The starting design is a nanobody (VHH) of 117 residues, modelled against a glutaredoxin domain-containing protein. All structures and outcomes described here are computational predictions, and none comes from an assay.

Target sequence: MSEAMVLEHAEASGTDFLIYTGNFCGYCRALKNLLDRNELSYTEYNFDEHDGMRMAVVQVTGHRTVPVVFDLREEQPMFIGGFDETNRYLKKRS

Starting binder: EVQLVESGGGLVQPGRSLTLSCAASGFISSISVMGWYRQAPGKQRELVAAIAGRFTLYADSVKGRFTISRDNAKNSIYLQMNSLRPEDTALYYCAAARKSTGAWDYWGQGTQVTVSS

Co-folded model of the target and the binder:
Amino acid sequence: MSEAMVLEHAEASGTDFLIYTGNFCGYCRALKNLLDRNELSYTEYNFDEHDGMRMAVVQVTGHRTVPVVFDLREEQPMFIGGFDETNRYLKKRS
Amino acid sequence: EVQLVESGGGLVQPGRSLTLSCAASGFISSISVMGWYRQAPGKQRELVAAIAGRFTLYADSVKGRFTISRDNAKNSIYLQMNSLRPEDTALYYCAAARKSTGAWDYWGQGTQVTVSS
Repeated sequence: MSEAMVLEHAEASGTDFLIYTGNFCGYCRALKNLLDRNELSYTEYNFDEHDGMRMAVVQVTGHRTVPVVFDLREEQPMFIGGFDETNRYLKKRS
Repeated sequence: EVQLVESGGGLVQPGRSLTLSCAASGFISSISVMGWYRQAPGKQRELVAAIAGRFTLYADSVKGRFTISRDNAKNSIYLQMNSLRPEDTALYYCAAARKSTGAWDYWGQGTQVTVSS
């Protein structure tokens, strides 16, 4: 099930954020730069390197584009959105 | 292989509490995620709660009322169900997922919870 995979990824990450990306993704690069500037660590899974992972993450989030961003700093993985949502999220909380 | 055995179901009045238990045995070192699903008559099976290490996940309908926990020494998970409602009536299944499969590989036989006056 899709929930099991995302929860396993969150547990294995050990970082502040869990992100899902793809090849040739400008917003994915921008997201990594944003997290780096905020000194937030992240773990990346690239959809183009893992069969079926995109569909599973879309089932969990309803979000069909990359990047897909989760904040792992609390007890439950919190789906934030893509780059724009994460940028706004971090401004509001920093 | 892995076996999952649920217990703790029963008939309770609305507003009361119940604790479900699920004991895992067999090759449990391969398990990364455990959780609870429920299925009411005529409805699809739905996630109730899941746990993997320090992370938990809850269905919106149970947040604030149900708590999942794990006792690694007993290889067990629990579901504390408070403020029970008639719509919580269902067959509750324990489930477990192996590392890196992305799927619920093991299921228990289920334990019935009935909430009725």

Numbering runs sequentially along each chain, without an antibody scheme. The binder sits against the target's acidic N-terminal helix and a neighbouring loop. In CDR1, S32 and V33 rest on target E8, and V33 also meets target A4. In CDR2, F55 lies among target A10, E11, L72 and P77, while R54 and T56 form backbone hydrogen bonds to target E11 and E75, respectively. In CDR3, W104 covers target M1 and A4.

## Round 1: G53D

Binder G53 only grazes target E11. Aspartate here is predicted to be tolerated, with no real gain, and is not kept. Its backbone hydrogen-bonds to target E11, but the two negative side chains come close, which may cancel the benefit.

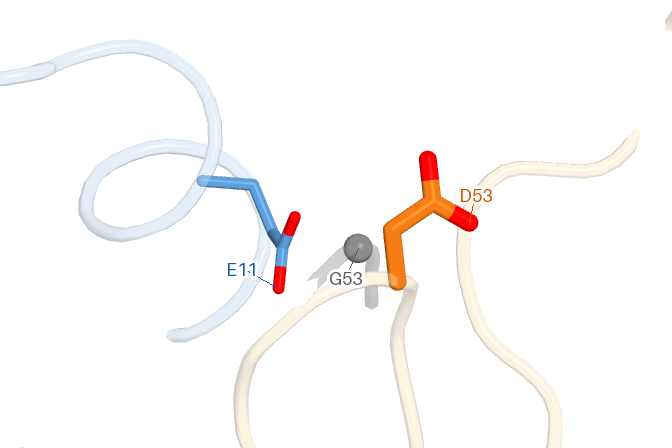
G53D beside target E11, with the old side chain in gray, the new one in orange and target residues in blue. Here and below, any dashes link polar atoms that lie close in one sampled model; a bond that most other predictions lack is treated as absent in the text.

## Round 2: A52D, F55R, A103L, W104F

Binder A52 rests on target L7, F55 bridges helix and loop, A103 brushes target M1, and W104 covers target M1 and A4. Together, the mutations are predicted to be severely damaging and are dropped. No reliable pose emerges. Placing charges at two nonpolar contacts is a plausible cause, though no single mutation can be blamed.

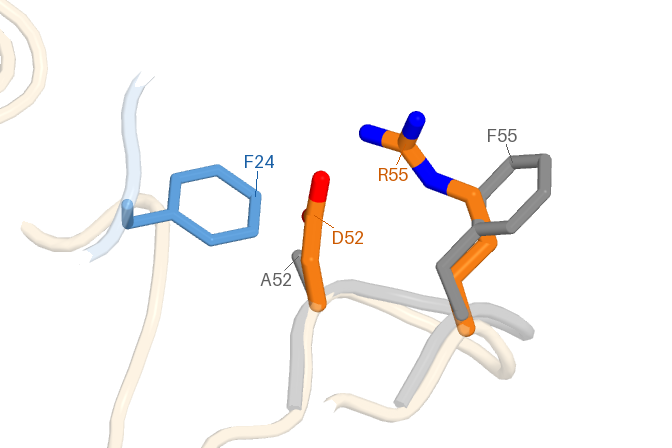
F55R and A52D with target F24, the old binder laid onto the new pose.

## Round 3: A50S, L57R

Binder A50 lightly touches target L7, and L57 leans on target E3. This pair is predicted to be very harmful, so the starting design stands. The binder can no longer be placed with confidence, perhaps because this surface needs its nonpolar character.

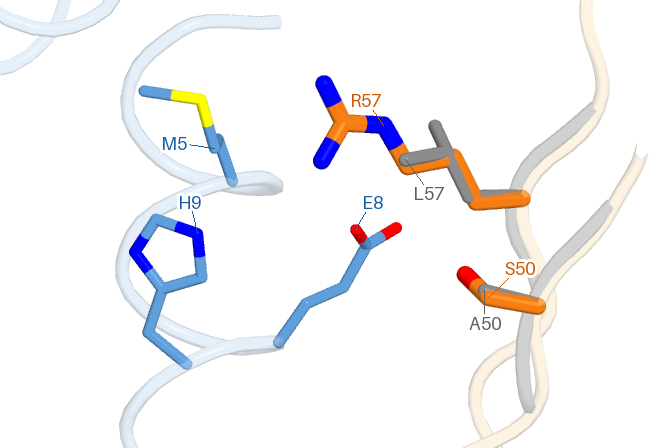
L57R and A50S with target M5, E8 and H9, the old binder laid onto the new pose.

## Round 4: S32K, G102M

Binder S32 sits against target E8, while G102 skims target M1, S2 and M5. The mutations are predicted to be harmless but bring no advantage, and neither is kept. M102 packs against the target's M5 and G52, whereas K32 hardly reaches target E8, so a gain may offset a loss.

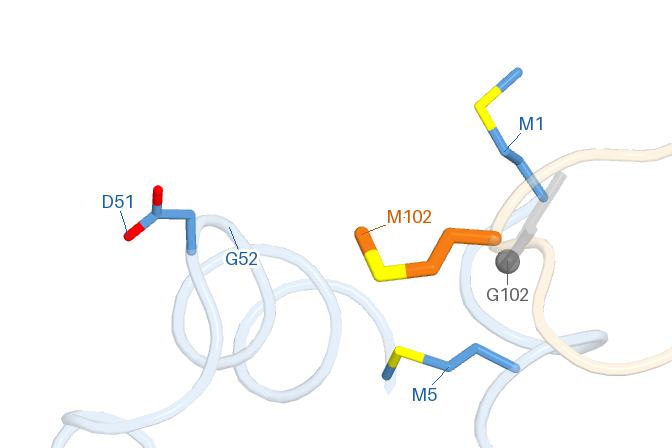
G102M with target M1, M5, D51 and G52.

## Round 5: S100D

Binder S100 hydrogen-bonds to target E8 through its backbone. The mutation is predicted to be tolerated, leaving the best design so far unchanged. The bond survives despite the neighbouring like charges, probably because it does not rely on the side chain.

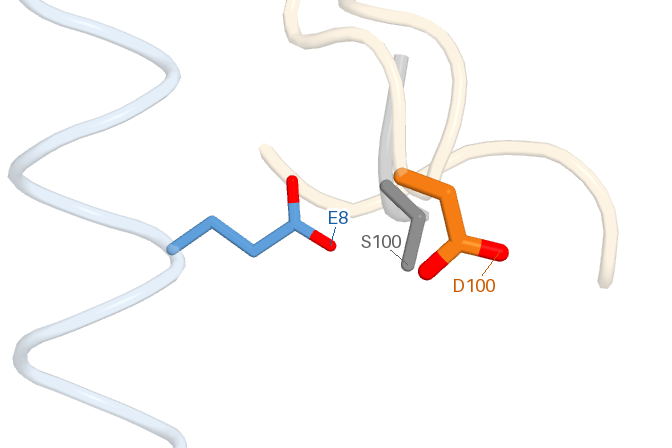
S100D beside target E8.

## Round 6: S32Y, I51M, R98N, S100D

Binder S32 and S100 contact target E8, R98 grazes it, and I51 grazes target L7. The set is predicted to be highly damaging and is discarded. There is no dependable pose to explain why. Since S100D alone is tolerated, the cause likely involves the other mutations.

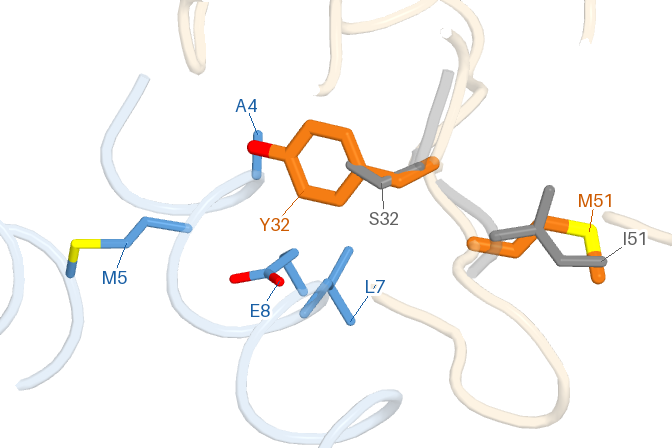
S32Y and I51M with target A4, M5, L7 and E8.

## Round 7: G53D, F55Y, Y58F, T101S

Binder F55 lies between helix and loop, G53 and Y58 just reach target E11 and Q76 respectively, and T101 has no steady contact. The combination is predicted to be advantageous, and all four mutations enter the best design so far.

Y55 keeps the phenylalanine's contacts, adds target E75 and Q76, and hydrogen-bonds to the backbone of target L72. The backbones of D53 and Y55 bond to target E11, F58 settles on target Q76, and S101 brushes target E8. Tyrosine offers an attractive explanation, since it adds a hydroxyl while preserving the ring, but its effect is not isolated.

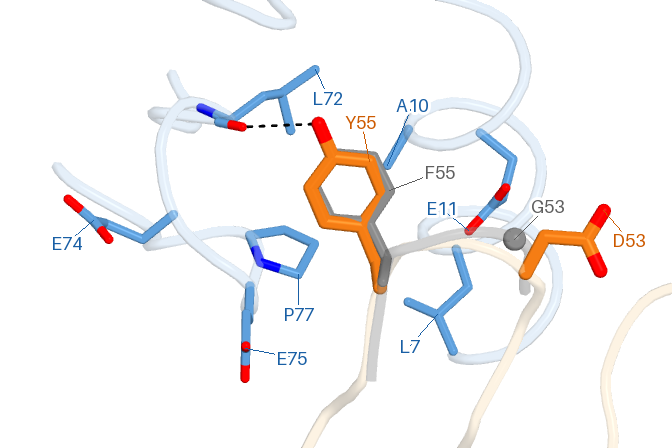
F55Y and G53D with target L7, A10, E11, L72, E74, E75 and P77.

## Round 8: A103I

Binder A103 now has no stable contact with the target. Isoleucine is predicted to be harmless, without improving the design, and is not adopted. It reaches target M1, but a contact at a potentially mobile chain end may be worth little.

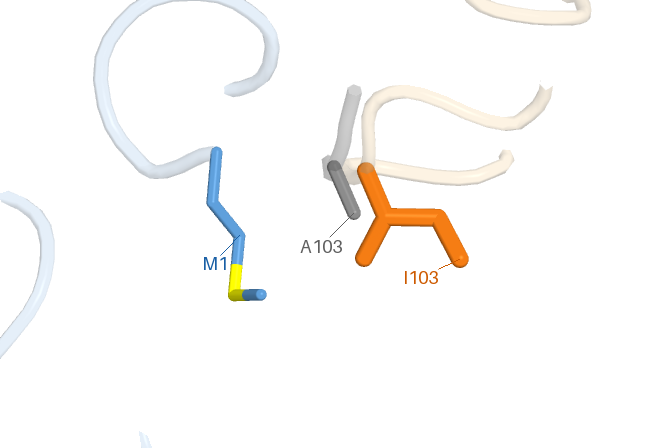
A103I beside target M1.

## Round 9: V33P, T56A, S100G, G102L

Binder V33 rests on target L7, T56 and S100 make backbone hydrogen bonds to target E75 and E8, and G102 skims the start of the target chain. These mutations are predicted to be harmful and are left behind. P33 meets target E8 and L102 meets target M5, but both backbone bonds disappear. Their loss may outweigh the new packing.

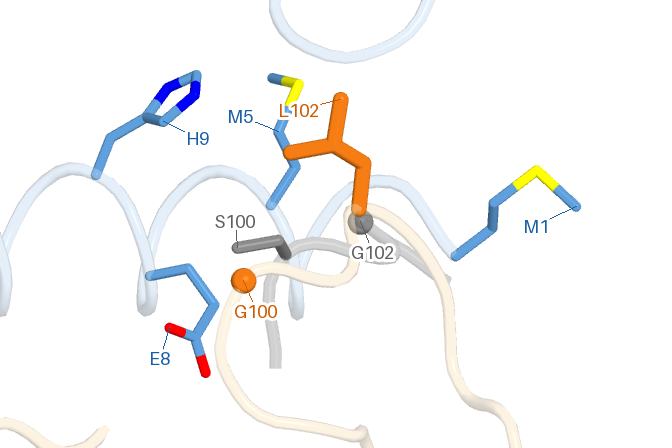
G102L and S100G with target M1, M5, E8 and H9.

## Round 10: A52E, Y55H

Binder A52 now lies against target E11, and Y55 ties the helix to the loop. The pair is predicted to be severely damaging and is rejected. With no trustworthy pose, the reason is uncertain: glutamate may crowd and repel target E11, and histidine may be too short to stand in for tyrosine.

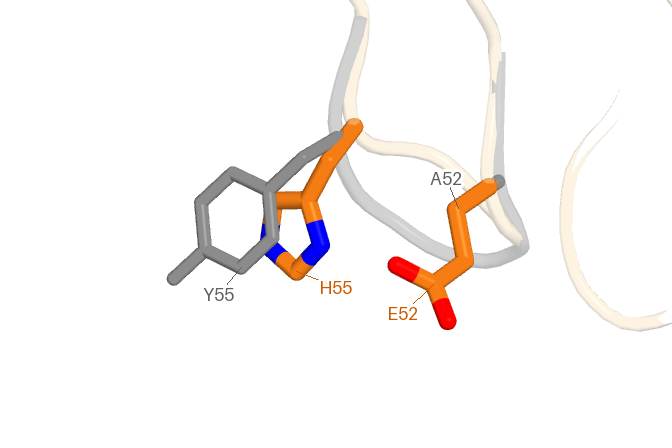
Y55H and A52E, the old binder laid onto the new pose, with no target residue close enough to draw.

## Round 11: A52G, A103I

Binder A52 presses on target E11, while A103 has no lasting contact. This pair is predicted to be helpful, and both mutations are carried forward. G52 only brushes target L7 and E11, and I103 brushes target A4. Elsewhere, binder V33 gains target E8, L57 trades target E3 for P77, and Y55 loses target Q76. Because A103I alone makes no difference, A52G probably matters, alone or with its partner, perhaps by letting CDR2 settle differently.

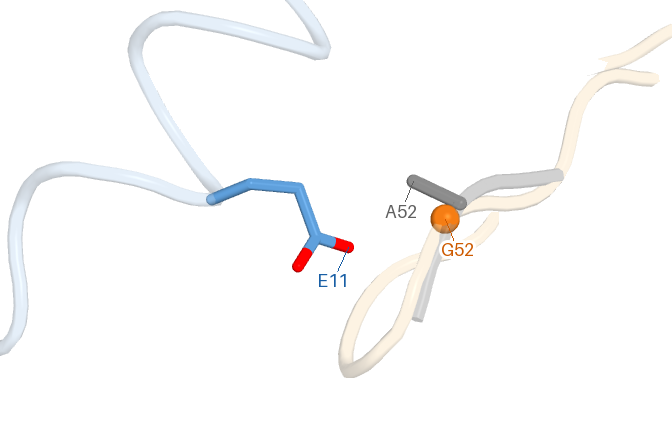
A52G beside target E11.

## Round 12: A50M

Binder A50 has only slight contact with target L7. Methionine is predicted to be tolerated, but it offers no improvement and is not kept. It packs against target E3 and L7, and binder G102 gains a backbone bond to target S2. However, the bond from binder T56 to target E75 is lost, suggesting an even trade.

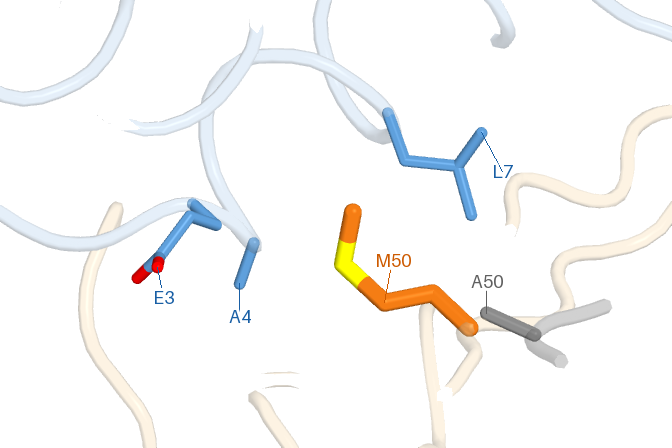
A50M with target E3, A4 and L7.

## Round 13: L57V, A97K

Binder L57 spans target L7 and P77, and A97 grazes target A4 and E8. Changing both is predicted to be very harmful, so neither mutation stays. The pose becomes uncertain. Valine may fall short of the leucine's contacts, or lysine may not fit where alanine does.

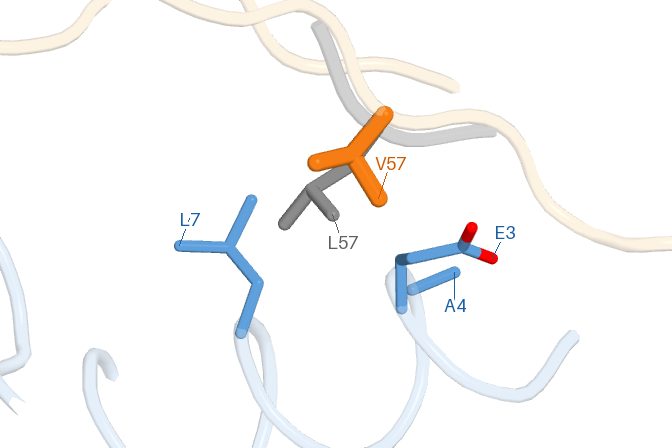
L57V with target E3, A4 and L7, the old binder laid onto the new pose.

## Round 14: S32D, D53E, Y55R, W104F

Binder S32 hydrogen-bonds to target E8, and the D53 backbone to target E11. Y55 fills the space between helix and loop, and W104 covers target M1 and A4. The combination is predicted to be strongly damaging and is set aside.

D32 still packs against target E8, and E53 keeps the backbone bond. R55 bonds to the backbones of target A10, L72 and E74 but gives up the ring's packing on the loop, and binder T56 loses its bond to target E75. F104 no longer packs against target M1. The new hydrogen bonds seem unable to replace the lost aromatic contacts.

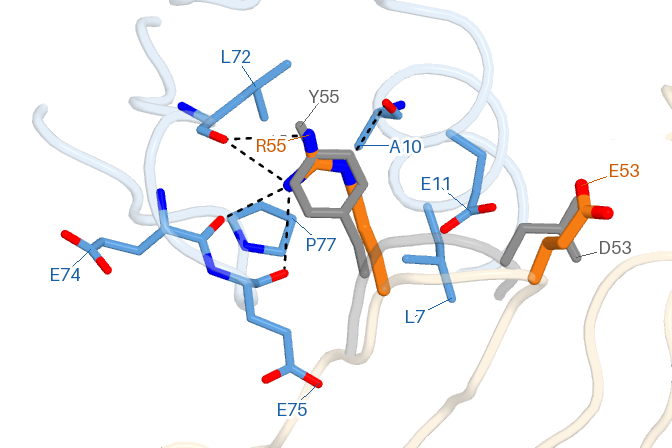
Y55R and D53E with target L7, A10, E11, L72, E74, E75 and P77.

## Round 15: A50Y

Binder A50 sits just within reach of target L7. Tyrosine here is predicted to be very harmful, and alanine stays. Y50 packs against target L7 and E11 and hydrogen-bonds to the latter, yet binder V33 loses target A4 and L7, and Y55 loses target L72. Since flexible methionine is tolerated, the rigid, bulky ring probably displaces its neighbours.

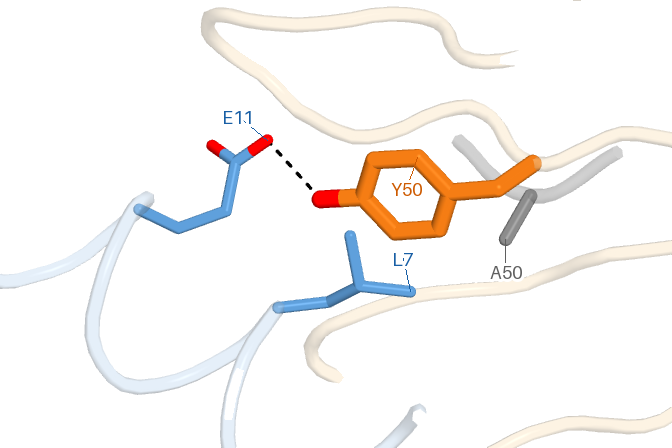
A50Y with target L7 and E11.

## Round 16: I103S, W104F

Binder I103 grazes target A4, while W104 covers target M1 and A4 and bonds to the M1 backbone. The mutations are predicted to be harmless, and the best design so far is unchanged. S103 makes only faint contacts, and F104 retains the packing on target A4, suggesting that a smaller ring suffices.

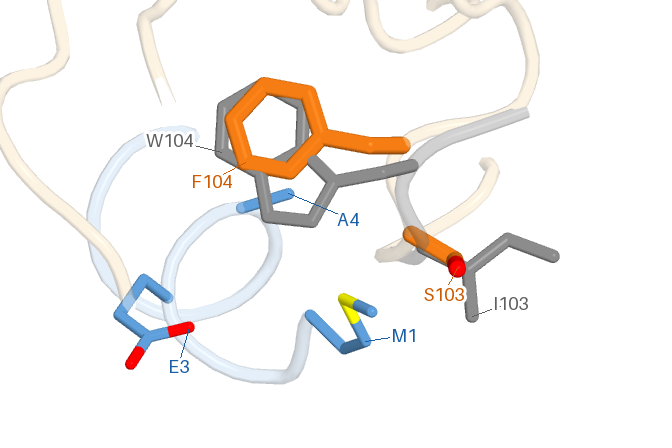
W104F and I103S with target M1, E3 and A4.

## Round 17: S32D

Binder S32 both packs against and hydrogen-bonds to target E8. Aspartate is predicted to be advantageous and joins the best design so far. D32 keeps the packing, loses the hydrogen bond and brings a like charge near target E8, while binder V33 loses target A4. These contacts do not explain the improvement.

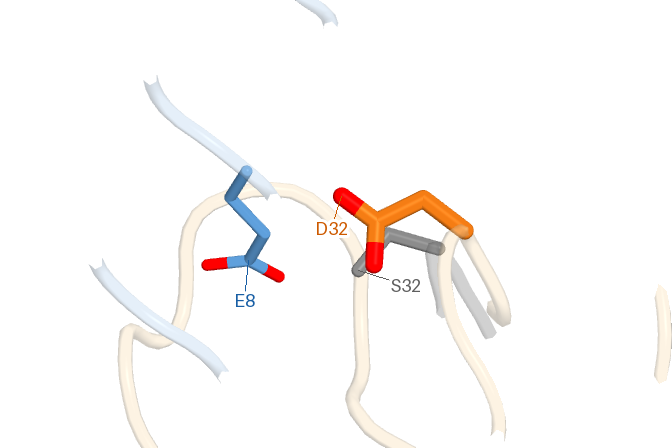
S32D beside target E8.

## Round 18: D32S, G52A, D53G, Y55F

These mutations restore four starting residues. Binder D32 rests on target E8, G52 skims target L7 and E11, and D53 and Y55 bond to target E11, with Y55 also bonding to target L72. The reversal is predicted to be severely damaging and is not kept.

S32 regains its bond to target E8, and A52 meets target L7. Positions 53 and 55 lose their hydrogen bonds, and binder Y37, R45 and L57 lose contacts with target E3, M1 and P77, respectively. This supports the value of the four replaced residues as a group.

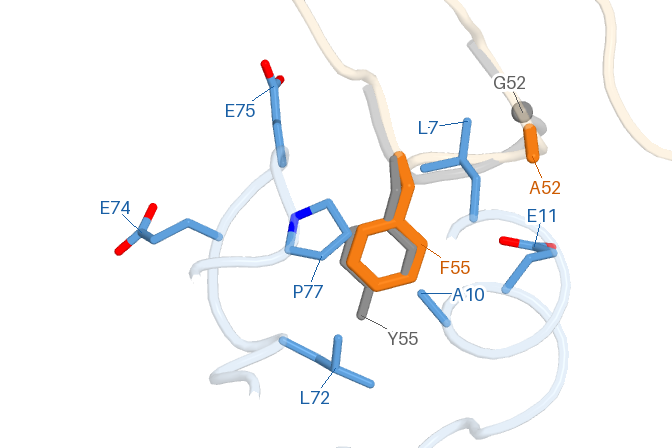
Y55F and G52A with target L7, A10, E11, L72, E74, E75 and P77.

## The final design and what the target favors

The best design overall comes from round 17 and is predicted to be far better than the start. It carries S32D, A52G, G53D, F55Y, Y58F, T101S and A103I.

Final binder: EVQLVESGGGLVQPGRSLTLSCAASGFISSIDVMGWYRQAPGKQRELVAAIGDRYTLFADSVKGRFTISRDNAKNSIYLQMNSLRPEDTALYYCAAARKSSGIWDYWGQGTQVTVSS

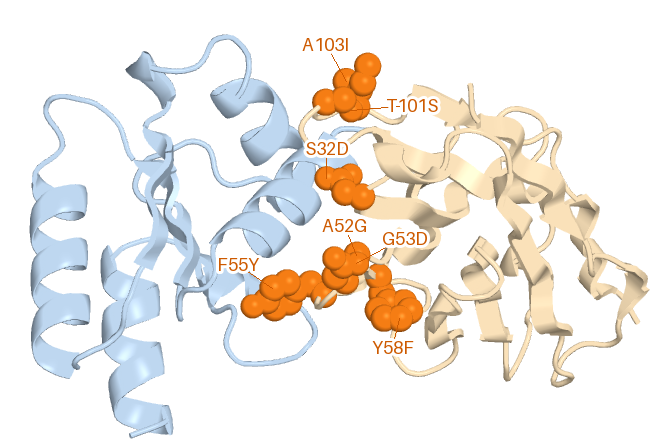
The whole final complex, with the target in pale blue, the binder in pale orange and side chains that differ from the start as orange spheres.

The predictions favor a binder that holds the target's helix and loop together through CDR2. At its centre is tyrosine at 55, packing against both and bonding to the backbone of target L72. Around it, the favored design has glycine at 52, leucine at 57 against target L7 and P77, and phenylalanine at 58 against target Q76. Binder V33 covers target L7 and E8, and either tryptophan or phenylalanine at 104 covers target A4. Framework residues Y37, R45, L47 and W107 add contacts around target M1 and E3.

Target E8, E11 and E75 are held largely by the binder's backbone, at positions 53 to 56, 100 and 102. Charge matching is therefore a poor guide: aspartate is favored at binder 32 despite the nearby glutamate, and no variant adding lysine or arginine is predicted to help. Binder position 50 accepts alanine or methionine, but the predictions strongly disfavor tyrosine there. With less certainty, because those mutations come in groups, they also argue against acidic residues at 52, arginine or histidine at 55, replacing L57, and changes that cost the backbone bonds at both 56 and 100.